# Fitting a helical minibinder to QueE

A surface that mixes oily side chains with charges of both signs poses a chemical problem: a binder must cover the nonpolar patches without leaving nearby charges cut off from water or a partner. This site on 7-carboxy-7-deazaguanine synthase (QueE) from *Hyperthermus butylicus* was such a surface, built mostly from loops and helices.

Target sequence: MSRSARRKTSALNTVLRVVEVFASIQGEGPFTGTYSVFVRLAGCNLRCPFCDTRYAWSLEAGKPLGVEELVEEIARYEPSLVVITGGEPLLQRHPLNSLVEGLESLGLRVQLETNGILPAPARDEQLWRVYHVVSPKDVPVRVPGAKLHPSWVDYARATGRAWFKFLVANEQHVREVAEYVAKLGIPRSRVYIMPLTPEKLDMKELLELHSRIASLAVKWRLNFSPRLHLLVQLP

Starting minibinder, 99 residues: SEFLRLAKIYQRAAERALRKGDYEKAIYYLYLVAELAEEKGDLELAIEYLEKAAEIAQRANLRELEARVYELLARVYEALGDKEKAEEYRRKAEEIREG

Predicted starting complex, target first:
Amino acid sequence: MSRSARRKTSALNTVLRVVEVFASIQGEGPFTGTYSVFVRLAGCNLRCPFCDTRYAWSLEAGKPLGVEELVEEIARYEPSLVVITGGEPLLQRHPLNSLVEGLESLGLRVQLETNGILPAPARDEQLWRVYHVVSPKDVPVRVPGAKLHPSWVDYARATGRAWFKFLVANEQHVREVAEYVAKLGIPRSRVYIMPLTPEKLDMKELLELHSRIASLAVKWRLNFSPRLHLLVQLP
Amino acid sequence: SEFLRLAKIYQRAAERALRKGDYEKAIYYLYLVAELAEEKGDLELAIEYLEKAAEIAQRANLRELEARVYELLARVYEALGDKEKAEEYRRKAEEIREG
Repeated sequence: MSRSARRKTSALNTVLRVVEVFASIQGEGPFTGTYSVFVRLAGCNLRCPFCDTRYAWSLEAGKPLGVEELVEEIARYEPSLVVITGGEPLLQRHPLNSLVEGLESLGLRVQLETNGILPAPARDEQLWRVYHVVSPKDVPVRVPGAKLHPSWVDYARATGRAWFKFLVANEQHVREVAEYVAKLGIPRSRVYIMPLTPEKLDMKELLELHSRIASLAVKWRLNFSPRLHLLVQLP
Repeated sequence: SEFLRLAKIYQRAAERALRKGDYEKAIYYLYLVAELAEEKGDLELAIEYLEKAAEIAQRANLRELEARVYELLARVYEALGDKEKAEEYRRKAEEIREG
């Protein structure tokens, strides 16, 4: 290989620990229904009892992939949206910024999913320019250690590129969400409530849970997020 | 009714979690059943499910979750008007958090 090719490979020697890459639809939040490629990064700073992706908790669950190789793999799917999720993707913040740079250089649109414990992107980060769906786990579901970093509210106000999505099971939870977002100054247009959905529900149970939470969203004038991929049986 | 169907969804989820030995998930779903009962105004049913959650947390040696369940029991007993039981459970939770 030429010196230029070896230097390019060395300069792109940033590595992400990746659990899986797959195509599906975005089933949740503001981009529901979009043809997407999901990149699930290893590692999480929480152990939520209701987590449906426990296999991504450990950093060792991920396989090391170079950022350039990963960009090429993602591009072959021709996605309308690239969804970076995990575990908690911001645990791999430095190489993640490199991935975002590569994806944006190809004109690919990126959305990050985060529990919001780590700070929002700074203005000089590549992550500053992508979309974020922030899912706080302190209210109403009360996972220990899950406090939302206040910079996410400032980021949302400054950029318009963040939405807040909350798992709820009942009206008391929705009331708590409403109080929480009002206290933080998060406008209702940026807030989604989503059914806290146990594993192995049949279709009737899924629809009943969706119907209840959707009715509460209307009552409380909040946006509703489905778990559309569960309703249509996609990953 | 809608309440009964939703409560059964989380109750069955708790039972499935118990069979798999996932005690944290089971306790969490029992919390949700208790909250639904409380929303309906059935405080005695809420206590029943929270006491079951406490027993599971205690037997599984999940001290932090046990303390949280005691805090919930205290709140529900306060709402029921039983101040003695409410204070008893507050003390139990504090004892766990102090060591």

All structures and outcomes here came from computational prediction, and none was measured. Each step was compared with the reference, meaning the best design up to that point.

## Helix 1, the end of helix 2 and their surroundings

Step 1 evaluated L to D at position 6, E to L at position 35 and L to F at position 36. This binder was predicted to bind about as strongly as the starting design, which remained the reference. On helix 1, D6 gave up leucine's contact with target L209 but formed a salt bridge with target R212. On helix 2, L35 lost glutamate's hydrogen bonds to target N170 and H173, while the larger F36 settled against target A169 and N170. Gains and losses may have cancelled.

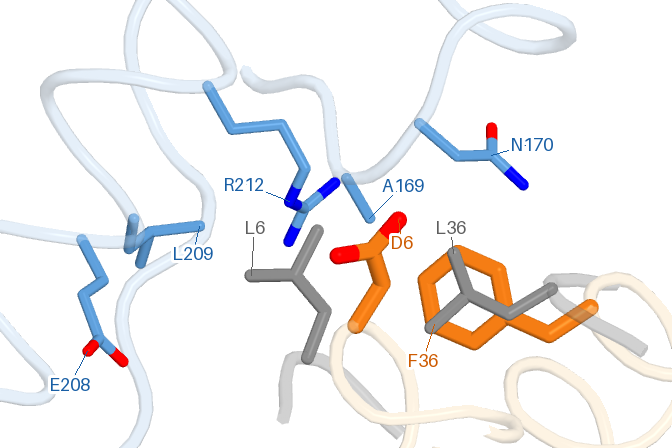
L to D at position 6 and L to F at position 36, with old side chains gray, new ones orange, and target A169, N170, L209 and R212 blue. Only one of the repeated predictions is pictured each time, with dashes for its possible hydrogen bonds; the discussion ignores those that don't recur across predictions.

For the step 2 variant, with I to V at position 27, E to L at position 38 and E to Q at position 71, predicted binding improved slightly, and it became the reference. None of these residues made lasting contact with the target, before or after. Elsewhere, binder E24 met target P49, binder K25 leaned on target R54, and binder R68 hydrogen-bonded to the backbone of target V141, suggesting an indirect adjustment of the fit.

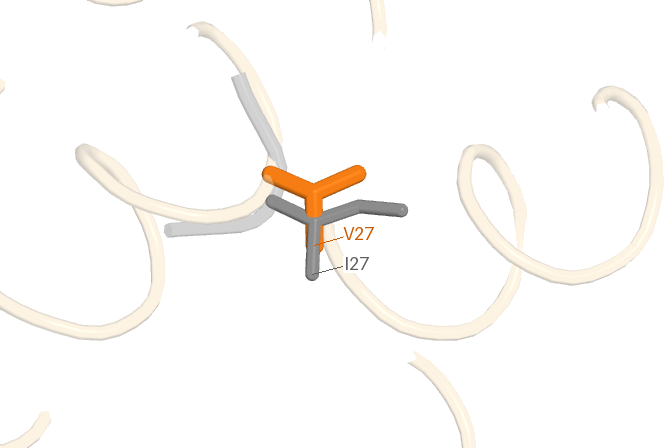
I to V at position 27, with no target residue close enough to draw.

Once step 3 introduced E to D at position 2 and Q to E at position 71, computed affinity was essentially unchanged, and neither was kept. Binder E2 had lain against target R212 in a salt bridge, whereas the shorter aspartate only grazed it. Position 71 stayed out of contact. That salt bridge therefore seemed dispensable.

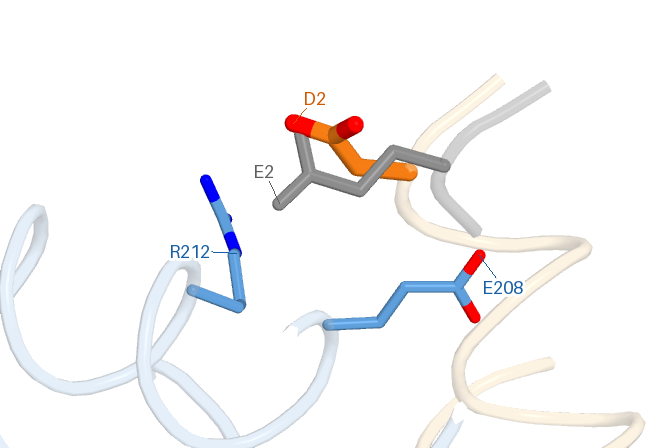
E to D at position 2, beside target E208 and R212.

In step 4, the modelled effect of L to F at position 36 with Q to E at position 71 was neutral, so the reference stood. Leucine had only brushed target A169 and N170, and the ring rested on N170, while binder E2 lost its salt bridge. Extra bulk brought no evident net benefit.

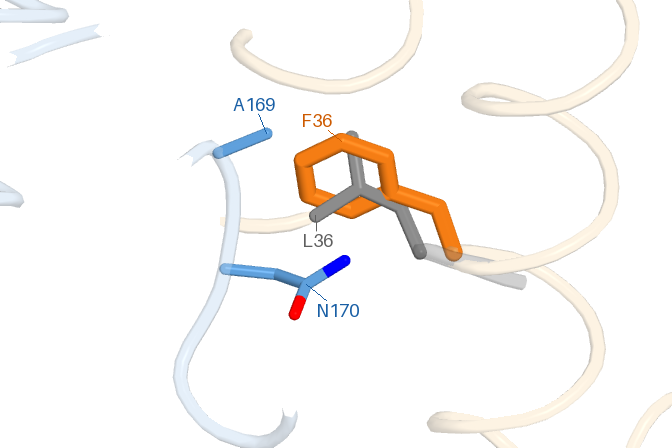
L to F at position 36, beside target A169 and N170.

Step 5 tested K to E at position 8, L to E at position 18 and Q to E at position 71. Predicted binding matched the reference, which stayed. All three positions lay outside the interface. Binder K25 gained polar links to target C51 and D52, while binder E2 and R5 lost their salt bridges, possibly an even trade.

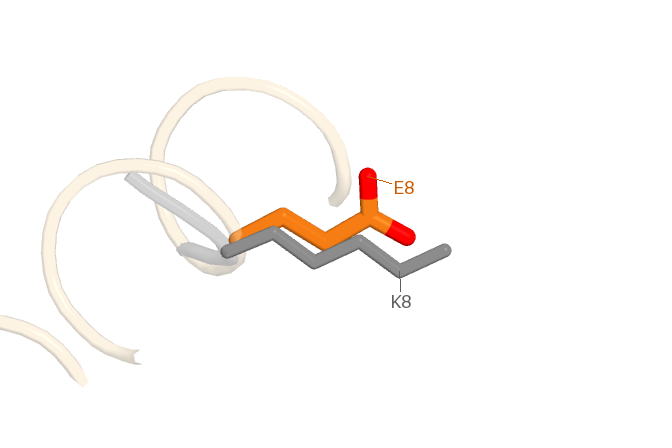
K to E at position 8, with no target residue within drawing range.

With L to M at position 36 and Q to E at position 71 in step 6, expected binding improved slightly, and both were carried forward. The flexible methionine lay against target N170, which leucine had hardly reached, and binder K25 gained a hydrogen bond to the backbone of target C51. E71 made no contact and had appeared in three neutral variants, making methionine the likelier contributor, though it was not tested alone.

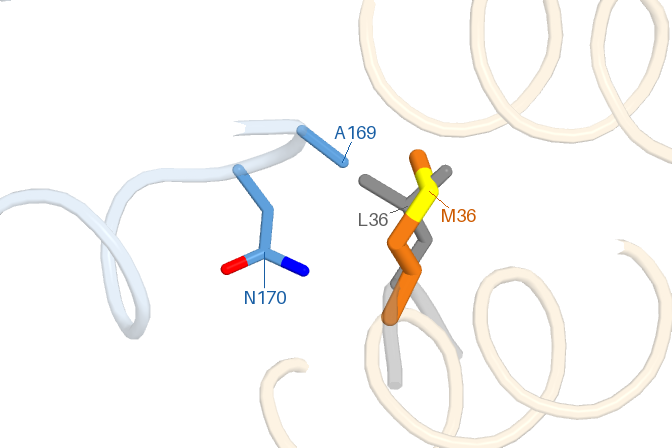
L to M at position 36, near target A169 and N170.

## Along the binding faces of helices 1 and 2

Once step 7 made K to M at position 25 and Y to F at position 29, predicted affinity was lower, and the pair was dropped. K25 had touched target F50 and R54, hydrogen-bonded to the C51 backbone and paired with acidic D52 and E199. Uncharged methionine could not supply those polar interactions and only skimmed the surface. F29 kept tyrosine's contact with target P198. Losing the lysine was a plausible cause, but the missing tyrosine hydroxyl could also have mattered.

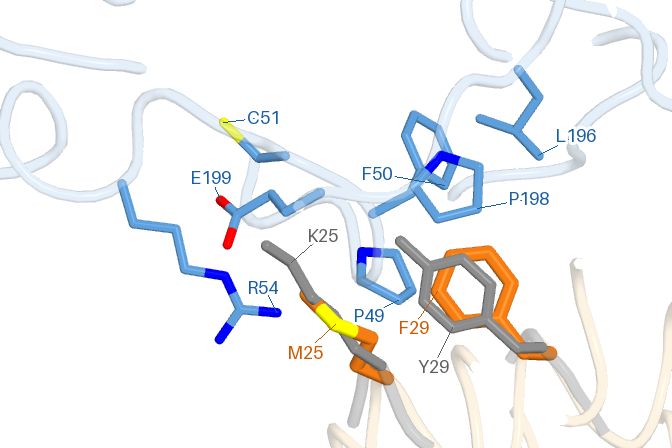
K to M at position 25 and Y to F at position 29, with target F50, C51, R54, P198 and E199.

The computed effect of step 8, M to L at position 36 with R to K at position 75, was neutral, leaving the reference in place. Leucine drew back from target N170, but binder E35 gained a hydrogen bond to that residue, perhaps compensating. Neither side chain at position 75 engaged the target. Any advantage of methionine thus looked small.

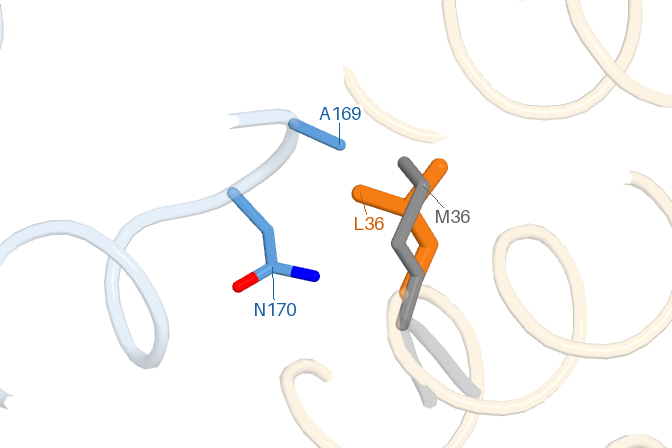
M to L at position 36, next to target A169 and N170.

Step 9 evaluated I to V at position 9 and M to L at position 36. This binder was predicted to bind more weakly than the reference and was set aside. I9 had fitted against target L201, E205 and E208, and valine, one carbon smaller, no longer reached E208. L36 again withdrew from target N170, but that had been tolerated in step 8, so poorer filling at position 9 was the likelier explanation.

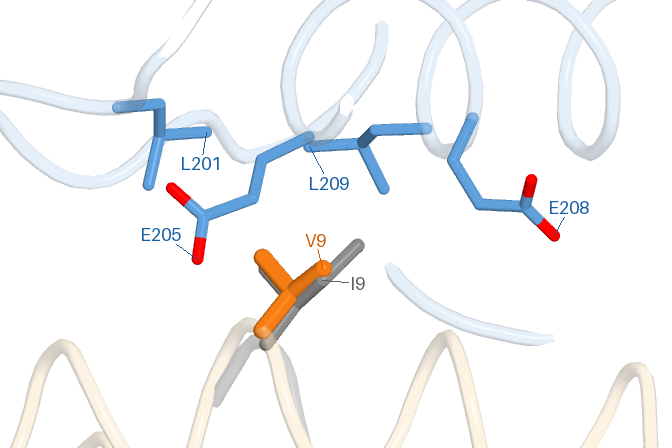
I to V at position 9, among target L201, E205, E208 and L209.

## The start of helix 2, facing target P49 and R54

For the step 10 variant, E to D at position 24 with M to L at position 36, predicted binding improved, giving a new reference. Like glutamate, D24 touched target P49 and formed a salt bridge with target R54. This time L36 stayed against target N170. Binder E35 and E39 gained contacts with target H173 and E171, respectively, while binder D22 lost its bridge to R54. A shorter acid may have held the same partner with less flexibility to give up, although the contacts alone did not explain the gain.

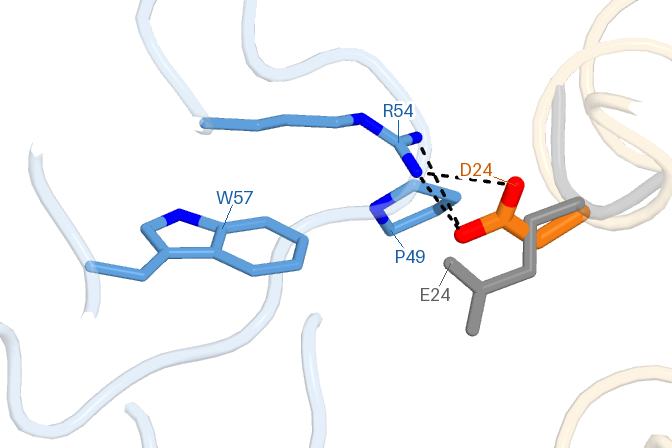
E to D at position 24, with target P49, R54 and W57.

Once step 11 brought in D to E at position 24 and E to Y at position 64, modelled affinity fell, and the reference was retained. E24 still touched target P49 but lost the salt bridge to R54. On helix 4, tyrosine met target P144 just as glutamate had. Either mutation could have been responsible.

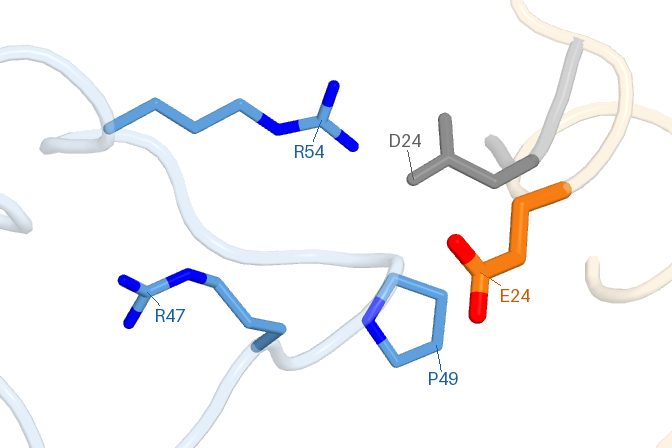
D to E at position 24, with target R47, P49 and R54.

In step 12, the predicted effect of D to E at position 24 with Y to F at position 29 was negative, and neither was kept. Here E24 preserved the bridge to target R54, and F29 still covered target P198, so the mutated residues' contacts offered no explanation. Farther away, binder E2 let go of target R212, and binder E35 no longer rested on target H173.

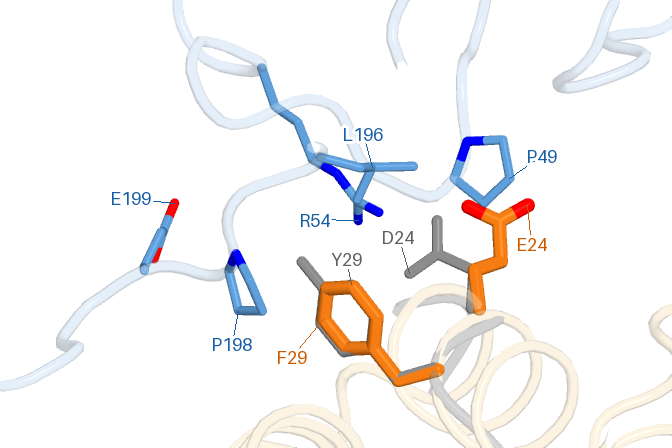
D to E at position 24 and Y to F at position 29, with target P49, R54, L196, P198 and E199.

Step 13 tested D to E at position 24 and L to W at position 72. This binder was expected to bind more weakly than the reference and was discarded. Position 72 stayed clear of the target with either side chain. E24 lacked the bridge to target R54, and binder D22 took it up, apparently without making up the difference.

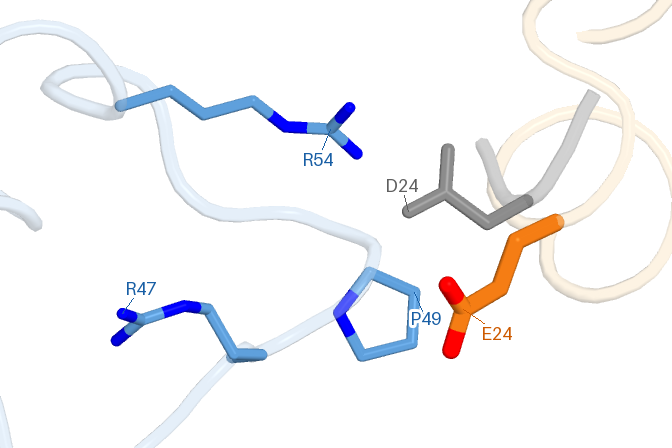
D to E at position 24, near target R47, P49 and R54.

For the step 14 variant, D to E at position 24 with A to E at position 67, computed binding deteriorated, so the reference held. Position 67 made no stable contact before or after, and binder D22 again replaced residue 24 as the partner of target R54. Four variants with different second mutations now shared E24 and a poorer prediction. That implied a preference for aspartate, perhaps for its geometry, since keeping the bridge had not been enough in step 12.

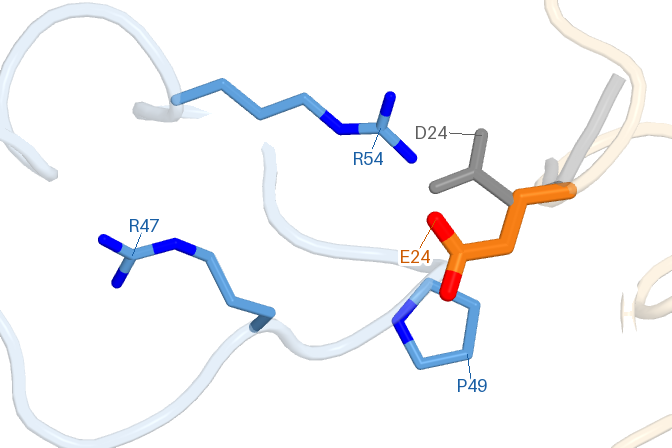
D to E at position 24, facing target R47, P49 and R54.

## Helices 1 and 4, opposite target R212 and R142

Step 15 combined F to M at position 3, L to I at position 6, R to L at position 68 and E to D at position 71. With these in the sequence, predicted affinity was higher, and the variant became the reference. I6 kept leucine's contacts with target L209 and R212 and added E208. L68 gave up arginine's hydrogen bonds to the backbone of target V141 and R142 but still lay against R142, which now formed a salt bridge with binder E35. Positions 3 and 71 remained out of contact. Closer packing on helix 1 and removal of a positive charge beside R142 were both plausible reasons, although binder R75 now approached that arginine and no mutation was isolated.

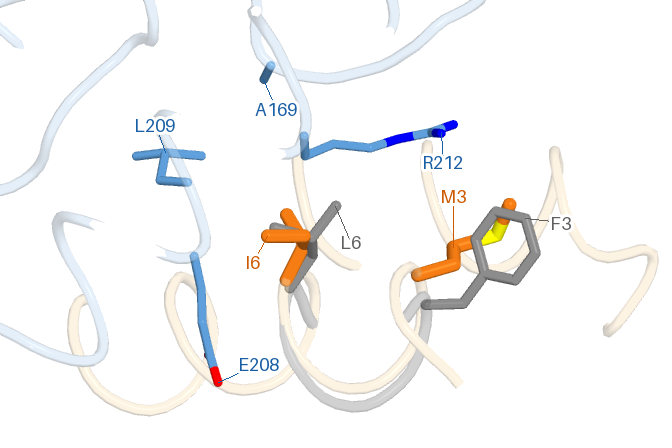
L to I at position 6 and F to M at position 3, with target A169, E208, L209 and R212.

The modelled effect of step 16, L to R at position 18 with E to Q at position 64, was neutral, and neither was adopted. Position 18 stayed off the interface, and Q64 touched target P144 as glutamate had, suggesting that this contact did not need a charge.

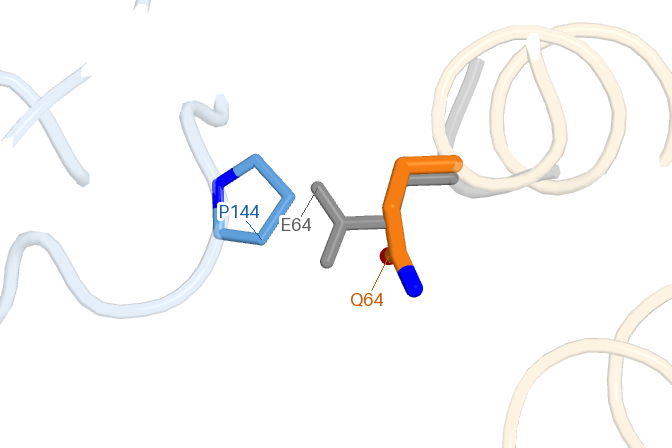
E to Q at position 64, beside target P144.

## The interface as a whole

The best design came from step 15 and was predicted to bind far better than the start, with a confidently modelled interface. It differed from the start by M3, I6, D24, V27, L38, L68 and D71.

Final sequence: SEMLRIAKIYQRAAERALRKGDYDKAVYYLYLVAELALEKGDLELAIEYLEKAAEIAQRANLRELEALVYDLLARVYEALGDKEKAEEYRRKAEEIREG

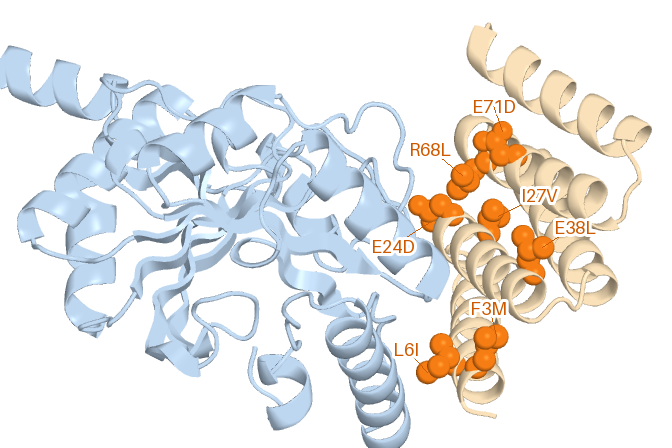
The final complex, with the target pale blue, the binder pale orange and side chains that differ from the start as orange spheres.

The predictions favored a nonpolar center bordered by matched charges. On helix 1, isoleucines at positions 6 and 9 covered target L209 and L201. Binder Y10, A13, Y29 and L32 covered target A169, L196 and P198, and binder Y28 lay on target P49 and F50. Around them, binder R5 and R12 paired with target E208 and E205, and binder E35 and E39 with target R142 and R212. Many of these positions were never varied, so their roles rested on the modelled structure alone.

The best-supported preference was for a short acid at position 24, facing target R54. The favored designs also kept lysine at position 25 near target E199, and the best placed leucine at position 68 against target R142. Position 36 tolerated several hydrophobic side chains. The predictions argued against lengthening D24 to glutamate and, less certainly, against shrinking I9, removing the charge of K25 or stripping the hydroxyl from Y29.